# Tuning a minibinder against a VTC domain-containing protein

The target is a VTC domain-containing protein: MNEKGRHEHKIYVNTSDFMQLSAKLKYIAKPDENVLEDGGYKIRSLYFDNYTDKAVVEKLSGQSKREKFRLRYYNDDTSFIRLERKSKANRLCYKESAVITAEQCESLLLGNYDCLKLPDSPLLMELYTKIRYQNLRPKNIVDYRREAYTYHAGNVRITFDSNIRTSNSVVGFLNPALTTIPAANAIIMEIKYDGFLPDIIRDILQIGSRNQTEFSKYVVARLV

The starting binder is: DRKEELLEFYREEAEEMTDKQLKAYYKYSKNNYGPDEDDKLQYEAFKEVYDEIMAERRRRRRRR

Backbone model:
Amino acid sequence: MNEKGRHEHKIYVNTSDFMQLSAKLKYIAKPDENVLEDGGYKIRSLYFDNYTDKAVVEKLSGQSKREKFRLRYYNDDTSFIRLERKSKANRLCYKESAVITAEQCESLLLGNYDCLKLPDSPLLMELYTKIRYQNLRPKNIVDYRREAYTYHAGNVRITFDSNIRTSNSVVGFLNPALTTIPAANAIIMEIKYDGFLPDIIRDILQIGSRNQTEFSKYVVARLV
Amino acid sequence: DRKEELLEFYREEAEEMTDKQLKAYYKYSKNNYGPDEDDKLQYEAFKEVYDEIMAERRRRRRRR
């Protein structure tokens, strides 16, 4: 089944903007259901790249067709880990995902990739073949805090990502005590939607008066 | 010779896959392979093996 491509905008916002926009969004949109007590949640991602840093180079050179792989889990909950393949083509963003167990993840981090050869999971098989034949490897961990809001019309999702931190110690991916360092001192608003963006959302977020960015948490973290 | 390594790998793996698994992986690969030459080579190697194995399995079924 082909996943439908989504529109995506990324915008830097300052703390004052974040507070005003999130307050307005709470009035008209629904918070994401994964939130912690403080209204947000923690995301830990492990990014893959090859020995020539292909994903970094493609992003910095502005190539229009790109892909990257990552493992991701939320709120230090290693009982639910996703492998995600993100791609961009014709200005649309696509995502494929599969669930991976903590045991499979531990094996992968120790260099034992055979657990990925699962014929019923094409995404895992693709990751395996790229590890073996394209030298894809875990490279970098990125942690950040996310607040997320959804709006039914247009299937809109708005996120504010902050407190972006990194570690190159990829074997520690499942360790909540892993030491990280700051990677960026910015708040990134991401807006994702199908087909159209409702005028109420466009007006509240003031998208027409804001500059979009090509910010990549992975690329920024690799450059620290 | 990277292609020969991929063909050898895919021949070994595909022999252990059912028709349903092979068709699912072919559809996935056709729709999702990346833009560079290595990605194209991997897709083409799998497609070659897929065509070989599916043709052989059709011949075996007809022989009954």
């Amino acid at each position: 089944m082909n996943e439908k491509g989504r529109h995506e905008h990324k915008i830097y916002v300052n703390t004052s903007d974040f507070m005003q926009l999130s307050a307005k969004l709470k009035y008209i949109a629904k918070p994401d259901e994964n939130v912690l007590e403080d209204g947000g949640y923690k995301i830990r991602s492990l990014y893959f790249d090859n020995y020539t840093d292909k994903a970094v180079v493609e992003k910095l050179s502005g190539q229009s067709k790109r892909e990257k792989f990552r493992l991701r889990y939320y709120n230090d909950d290693t009982s639910f880990i996703r492998l995600e393949r993100k791609s961009k083509a014709n200005r649309l963003c696509y995502k494929e995902s599969a669930v991976i167990t903590a045991e499979q993840c531990e094996s992968l981090l120790l260099g034992n990739y055979d657990c990925l050869k699962l014929p019923d999971s094409p995404l895992l098989m693709e990751l395996y073949t790229k590890i073996r034949y394209q030298n894809l490897r875990p490279k970098n961990i990125v942690d950040y805090r996310r607040e997320a809001y959804t709006y039914h019309a247009g299937n809109v999702r708005i996120t504010f990502d902050s407190n972006i931190r990194t570690s190159n110690s990829v074997v520690g991916f499942l360790n909540p005590a892993l030491t990280t360092i700051p990677a960026a001192n910015a708040i990134i608003m991401e807006i994702k939607y199908d087909g159209f963006l409702p005028d109420i959302i466009r007006d509240i977020l003031q998208i027409g008066s804001r500059n979009q960015t090509e910010f990549s948490k992975y690329v920024v973290a690799r450059l620290v | 010779d990277r292609k020969e390594e991929l063909l050898e790998f895919y021949r070994e793996e595909a022999e252990e896959m059912t028709d349903k698994q092979l068709k699912a992986y072919y559809k996935y690969s056709k729709n999702n392979y990346g833009p560079d030459e290595d990605d194209k080579l991997q897709y083409e190697a799998f497609k070659e093996v897929y065509d070989e194995i599916m043709a052989e399995r059709r011949r075996r079924r007809r022989r009954r």

All structures and effects described here are computed predictions, and none has been checked by experiment.

## D36E and Q42R

What happens when the binder takes on D36E and Q42R? The pair is expected to hurt, so the starting design remains the reference, the best so far, on which each step builds.

Loop residue D36 forms a salt bridge with target K54 near the like-charged E58, while Q42 in helix 3 hydrogen-bonds to target T129 and Q134. Longer side chains may spoil that geometry, but the variant cannot be placed reliably.

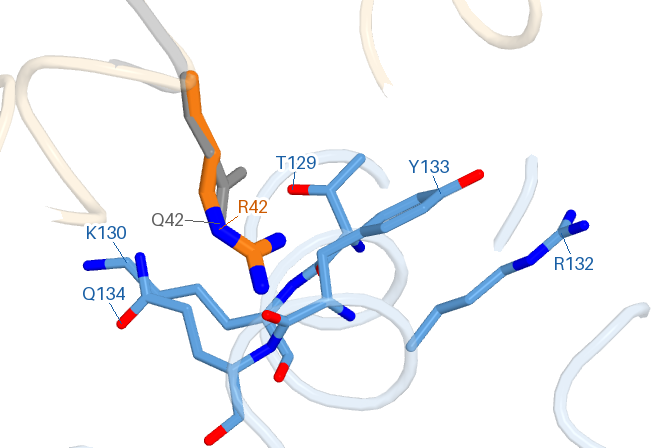
Q42R overlaid on the reference pose near target T129 and Q134, with the old side chain gray, the new orange and target residues blue. Dashes in these pictures mark polar contacts in a single prediction; the text counts only contacts that most of the models share.

## L6Y and M17A

How do L6Y and M17A fare? This variant is predicted to bind more weakly and is dropped.

L6 in helix 1 rests against target Y133, and loop residue M17 against target P119. Tyrosine might crowd the first contact and alanine fall short of the second, though the new pose is uncertain.

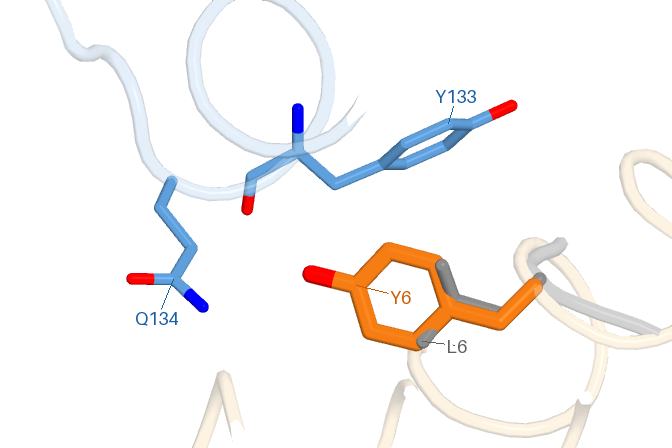
L6Y on the reference pose, beside target Y133 and Q134.

## A24R and Y33Q

What about A24R in helix 2 with Y33Q in the following loop? By the model, binding becomes less likely, and the reference stands.

A24 only grazes target P122, as Y33 does target K65 and R85. With no dependable pose for the variant, these faint contacts leave the loss unexplained.

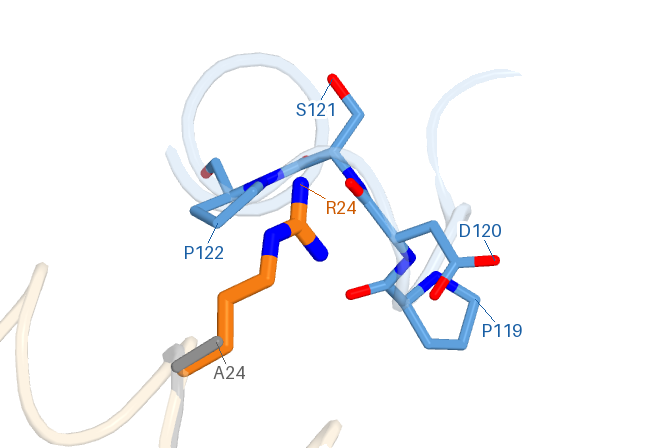
A24R on the reference pose, near target P119 through P122.

## R2L and D38E

What do R2L and D38E do? They are expected to help greatly, and both enter the reference.

R2 in helix 1 has no lasting partner, whereas leucine lies against target Y133, an aromatic ring well suited to a nonpolar neighbor. In helix 3, E38 keeps the aspartate's contact with target Q134. Binder P35 also shifts from target K65 to R66, which gains a salt bridge with binder D36. The leucine is a plausible contributor, but neither substitution is tried alone.

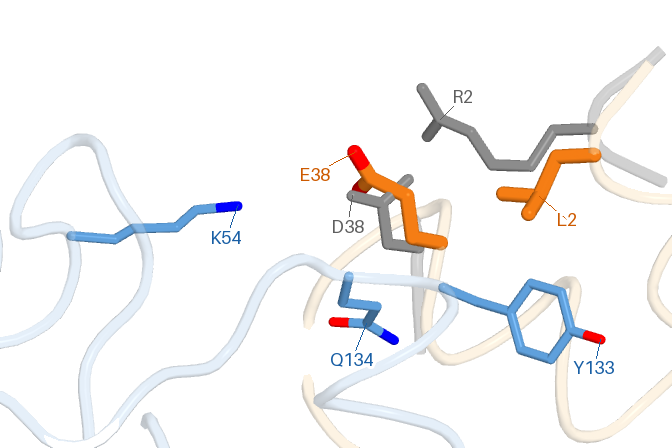
R2L and D38E with target K54, Y133 and Q134.

## F9P, D36E and D39S

How does the binder respond to F9P, D36E and D39S? The trio is predicted to be very harmful and is discarded.

F9 spans target K117, M125, Y128, T129 and Y133. Proline removes that aromatic ring and probably distorts helix 1. In helix 3, serine cannot reproduce D39's salt bridges to target R66 and K130, while E36 lengthens the acid facing target K54 and R66. No trustworthy pose emerges to separate these possibilities.

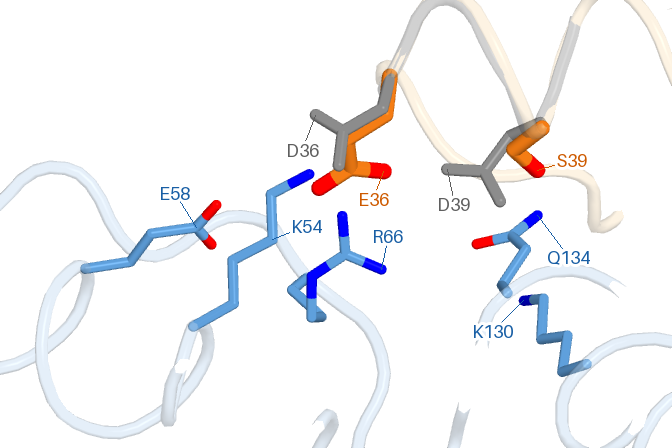
D36E and D39S on the reference pose, near target K54, R66 and K130.

## P35Q, D39N and Q42Y

Where do P35Q, D39N and Q42Y lead? They are predicted to be harmless but no real gain, so the reference stays.

Q35 trades proline's packing on target R66 for glancing contacts. N39 gives up salt bridges but hydrogen-bonds to target K130 and E67, easing a likely repulsion with the latter. Y42 loses the hydrogen bond to target T129, keeps one to Q134, and leans on both and on K130. Gains and losses may cancel.

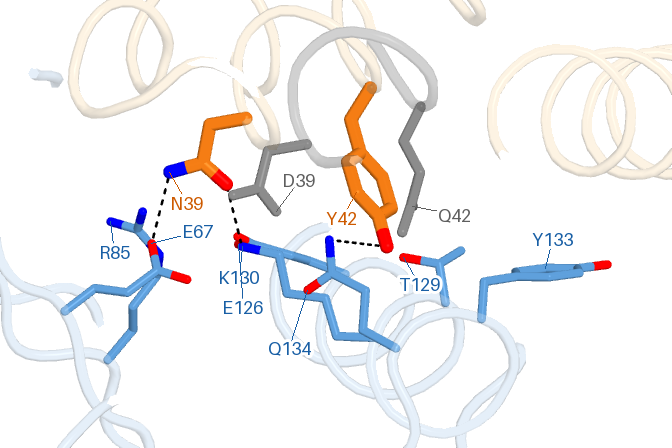
Q42Y and D39N among target E67, T129, K130 and Q134.

## M17H and D36Q

What follows from M17H and D36Q? The model makes this variant far less likely to bind, and it is set aside.

Histidine puts a polar ring where methionine meets target P119, and glutamine lacks the charge D36 offers target K54 and R66. Either could matter, as the binder's placement is unresolved.

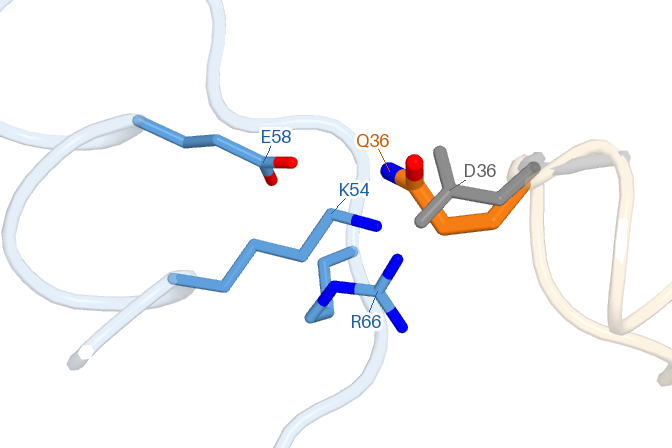
D36Q on the reference pose, with target K54, E58 and R66.

## N31K and R62K

What is the effect of N31K and R62K? The binder is predicted to bind more tightly, and both carry forward.

K31 in helix 2 just brushes target N2, whereas asparagine has no regular partner. Position 62 in helix 3 makes no stable contact either way, so the interface offers little explanation.

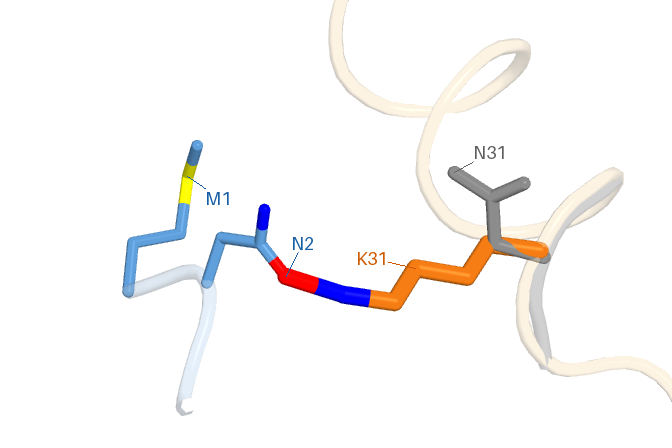
N31K beside target M1 and N2.

## N32H and R58K

How do N32H and R58K play out? This step is expected to hurt badly and is not kept.

At the end of helix 2, N32 sits against target R85 and shares a backbone hydrogen bond with it. Here H32 finds no steady partner, and binder Q21 loses its packing against target P119. Position 58 in helix 3 stays off the interface, which suggests, without proving, that the lost contacts at 32 matter.

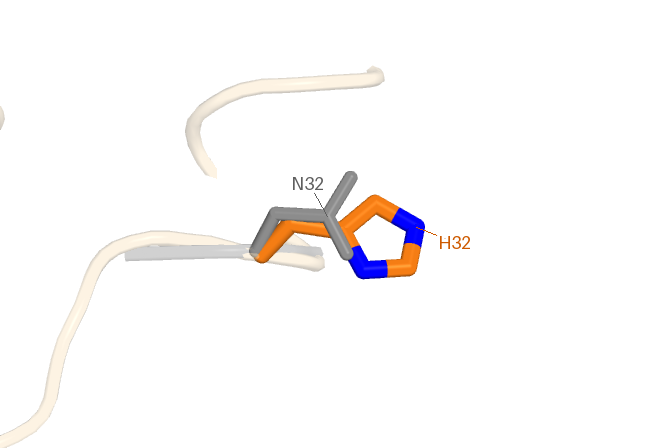
N32H with the earlier binder laid onto the new pose and no target residue close enough to draw.

## M17K and Q21I

What comes of M17K with Q21I? Much weaker binding is predicted, leaving the reference unchanged.

Both original residues touch target P119, and Q21 in helix 2 also hydrogen-bonds to target D120. Lysine brings charge to a nonpolar contact, and isoleucine's side chain cannot hydrogen-bond. Both are plausible costs, although the new contacts are uncertain.

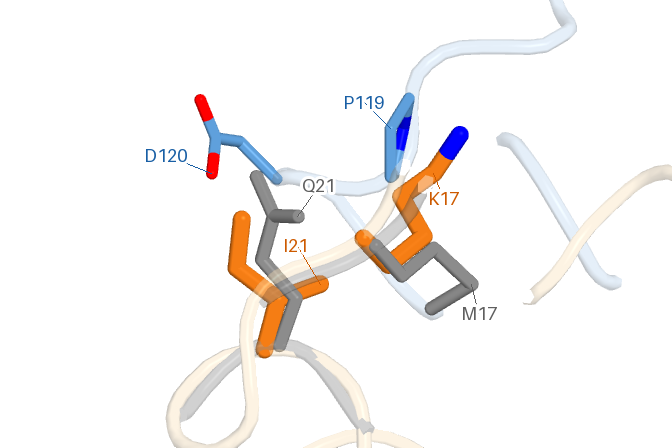
M17K and Q21I on the reference pose, by target P119 and D120.

## E5Q and Y25I

And E5Q with Y25I? Together they are predicted to be strongly harmful, and neither is retained.

E5 in helix 1 merely skims target Y133, but Y25 in helix 2 covers target P122 and M125. The shorter, branched isoleucine may not reach both, though there is no reliable pose to confirm it.

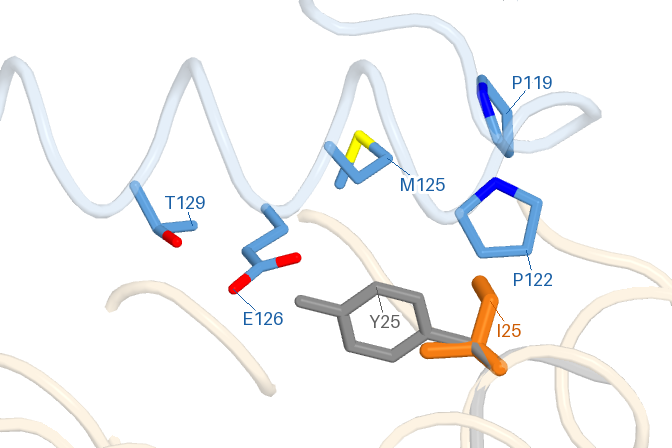
Y25I on the reference pose, near target P122 and M125.

## Y10L and E38Q

What do Y10L and E38Q bring? By the model, the design is much less likely to bind, so the reference holds.

Y10 in helix 1 meets target T129, and E38 meets target Q134. Losing the ring or the charge could unsettle this patch, and the variant has no well-defined placement.

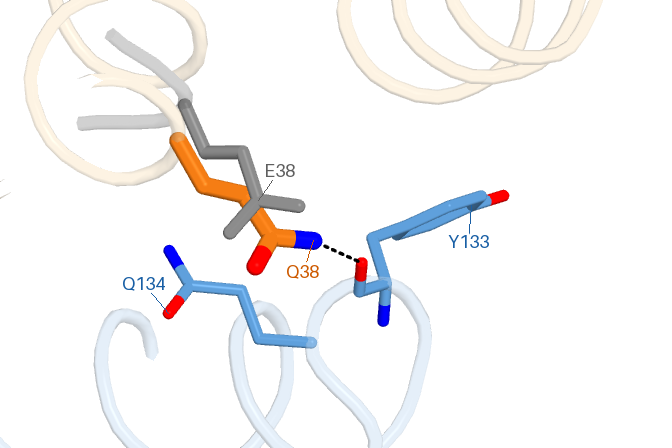
E38Q next to target Y133 and Q134.

## Y10F and E38A

What if the same positions take Y10F and E38A? These are expected to hurt too, though less, and are dropped.

F10 still touches target T129, and A38 still touches target Q134. Binder D36 and D39 lose their salt bridges to target R66, perhaps outweighing a new one between binder K31 and target E96.

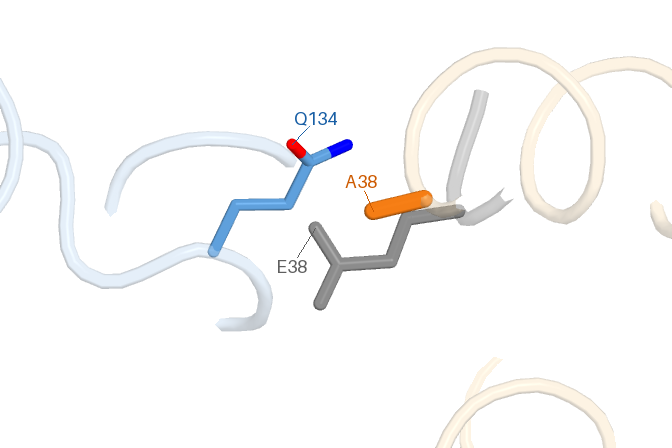
E38A beside target Q134.

## N32H, D36S and I53V

How does N32H behave alongside D36S and I53V? This combination is predicted to be helpful and becomes the reference.

H32 now nestles against target N2 and E96, hydrogen-bonding to both while keeping the backbone bond with R85. Histidine can donate and accept hydrogen bonds, which suits this polar site. S36 gives up its salt bridges but still touches target K54, and no longer holds a negative charge near target E58. Position 53 in helix 3 remains outside the interface.

Since N32H also appears in a step predicted to be very harmful, its value seems to depend on the accompanying substitutions.

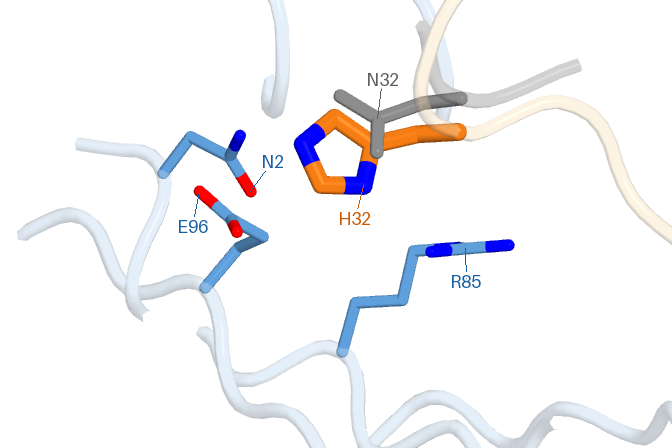
N32H with target N2, R85 and E96.

## K30R and R57W

What changes with K30R in helix 2 and R57W in helix 3? The variant is predicted to bind far more weakly and is rejected.

Neither position engages the target, before or after. Binder E38 loses a backbone hydrogen bond with target Q134, and binder Q42 swaps packing for a hydrogen bond at target T129. Such small shifts hardly explain the drop.

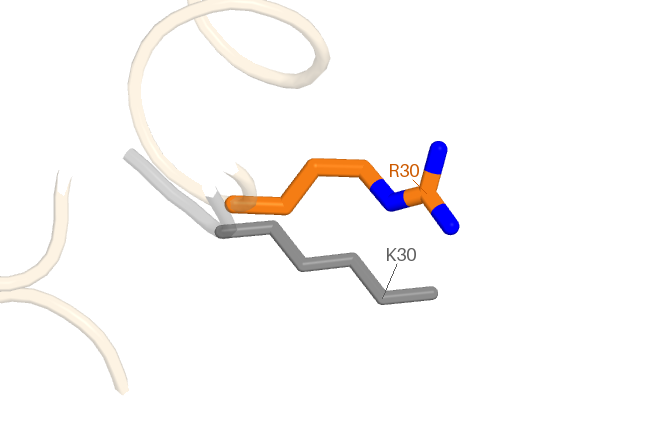
K30R, with no target residue within drawing range.

## S29A and M54R

What results from S29A in helix 2 and M54R in helix 3? The pair is predicted to be harmful, and the reference is retained.

Both positions stay clear of the target. Binder E5 slips off target Y133, and binder P35 off target R66 and E67, but other contacts form, leaving the cause unclear.

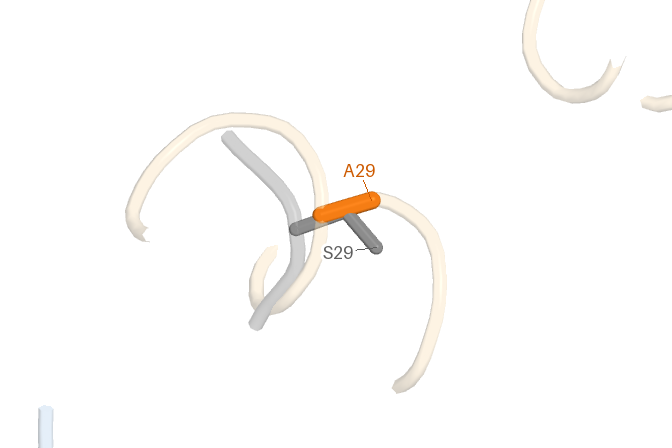
S29A, with no target residue near enough to show.

## What this target wants from a binder

The best design carries R2L, N31K, N32H, D36S, D38E, I53V and R62K, and is predicted to bind far more tightly than the start: DLKEELLEFYREEAEEMTDKQLKAYYKYSKKHYGPSEEDKLQYEAFKEVYDEVMAERRRRRKRR

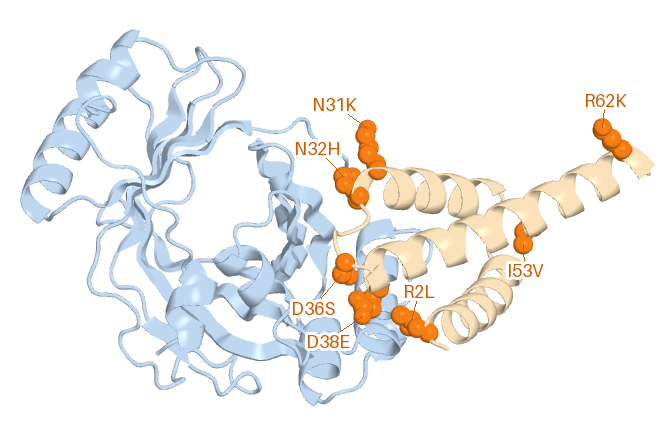
The final complex, with the target pale blue, the binder pale orange and substituted side chains as orange spheres.

The predictions favor nonpolar side chains at binder positions 2, 6 and 9 around target Y133, including a broad aromatic at 9, with an acid at 13 facing target K117. Along target P119 to E126, they favor the binder's flexible, nonpolar M17, hydrogen-bonding Q21, and aromatic Y25 and Y28.

The rest of the modelled interface is more polar. Binder H32 bonds to target N2 and E96 when accompanied by S36 and V53, and binder P35 lies across target K65 to E67. Binder D39 pairs with target K54 and K130, while binder E38 and Q42 hold target Q134. Positions 35, 39 and 42 tolerate at least one joint replacement.

The predictions argue against proline within helix 1, aliphatic replacements for the rings at 10 and 25, and small or polar residues at 17, although each lesson comes from combined substitutions. Even positions away from the target should not be assumed free to change.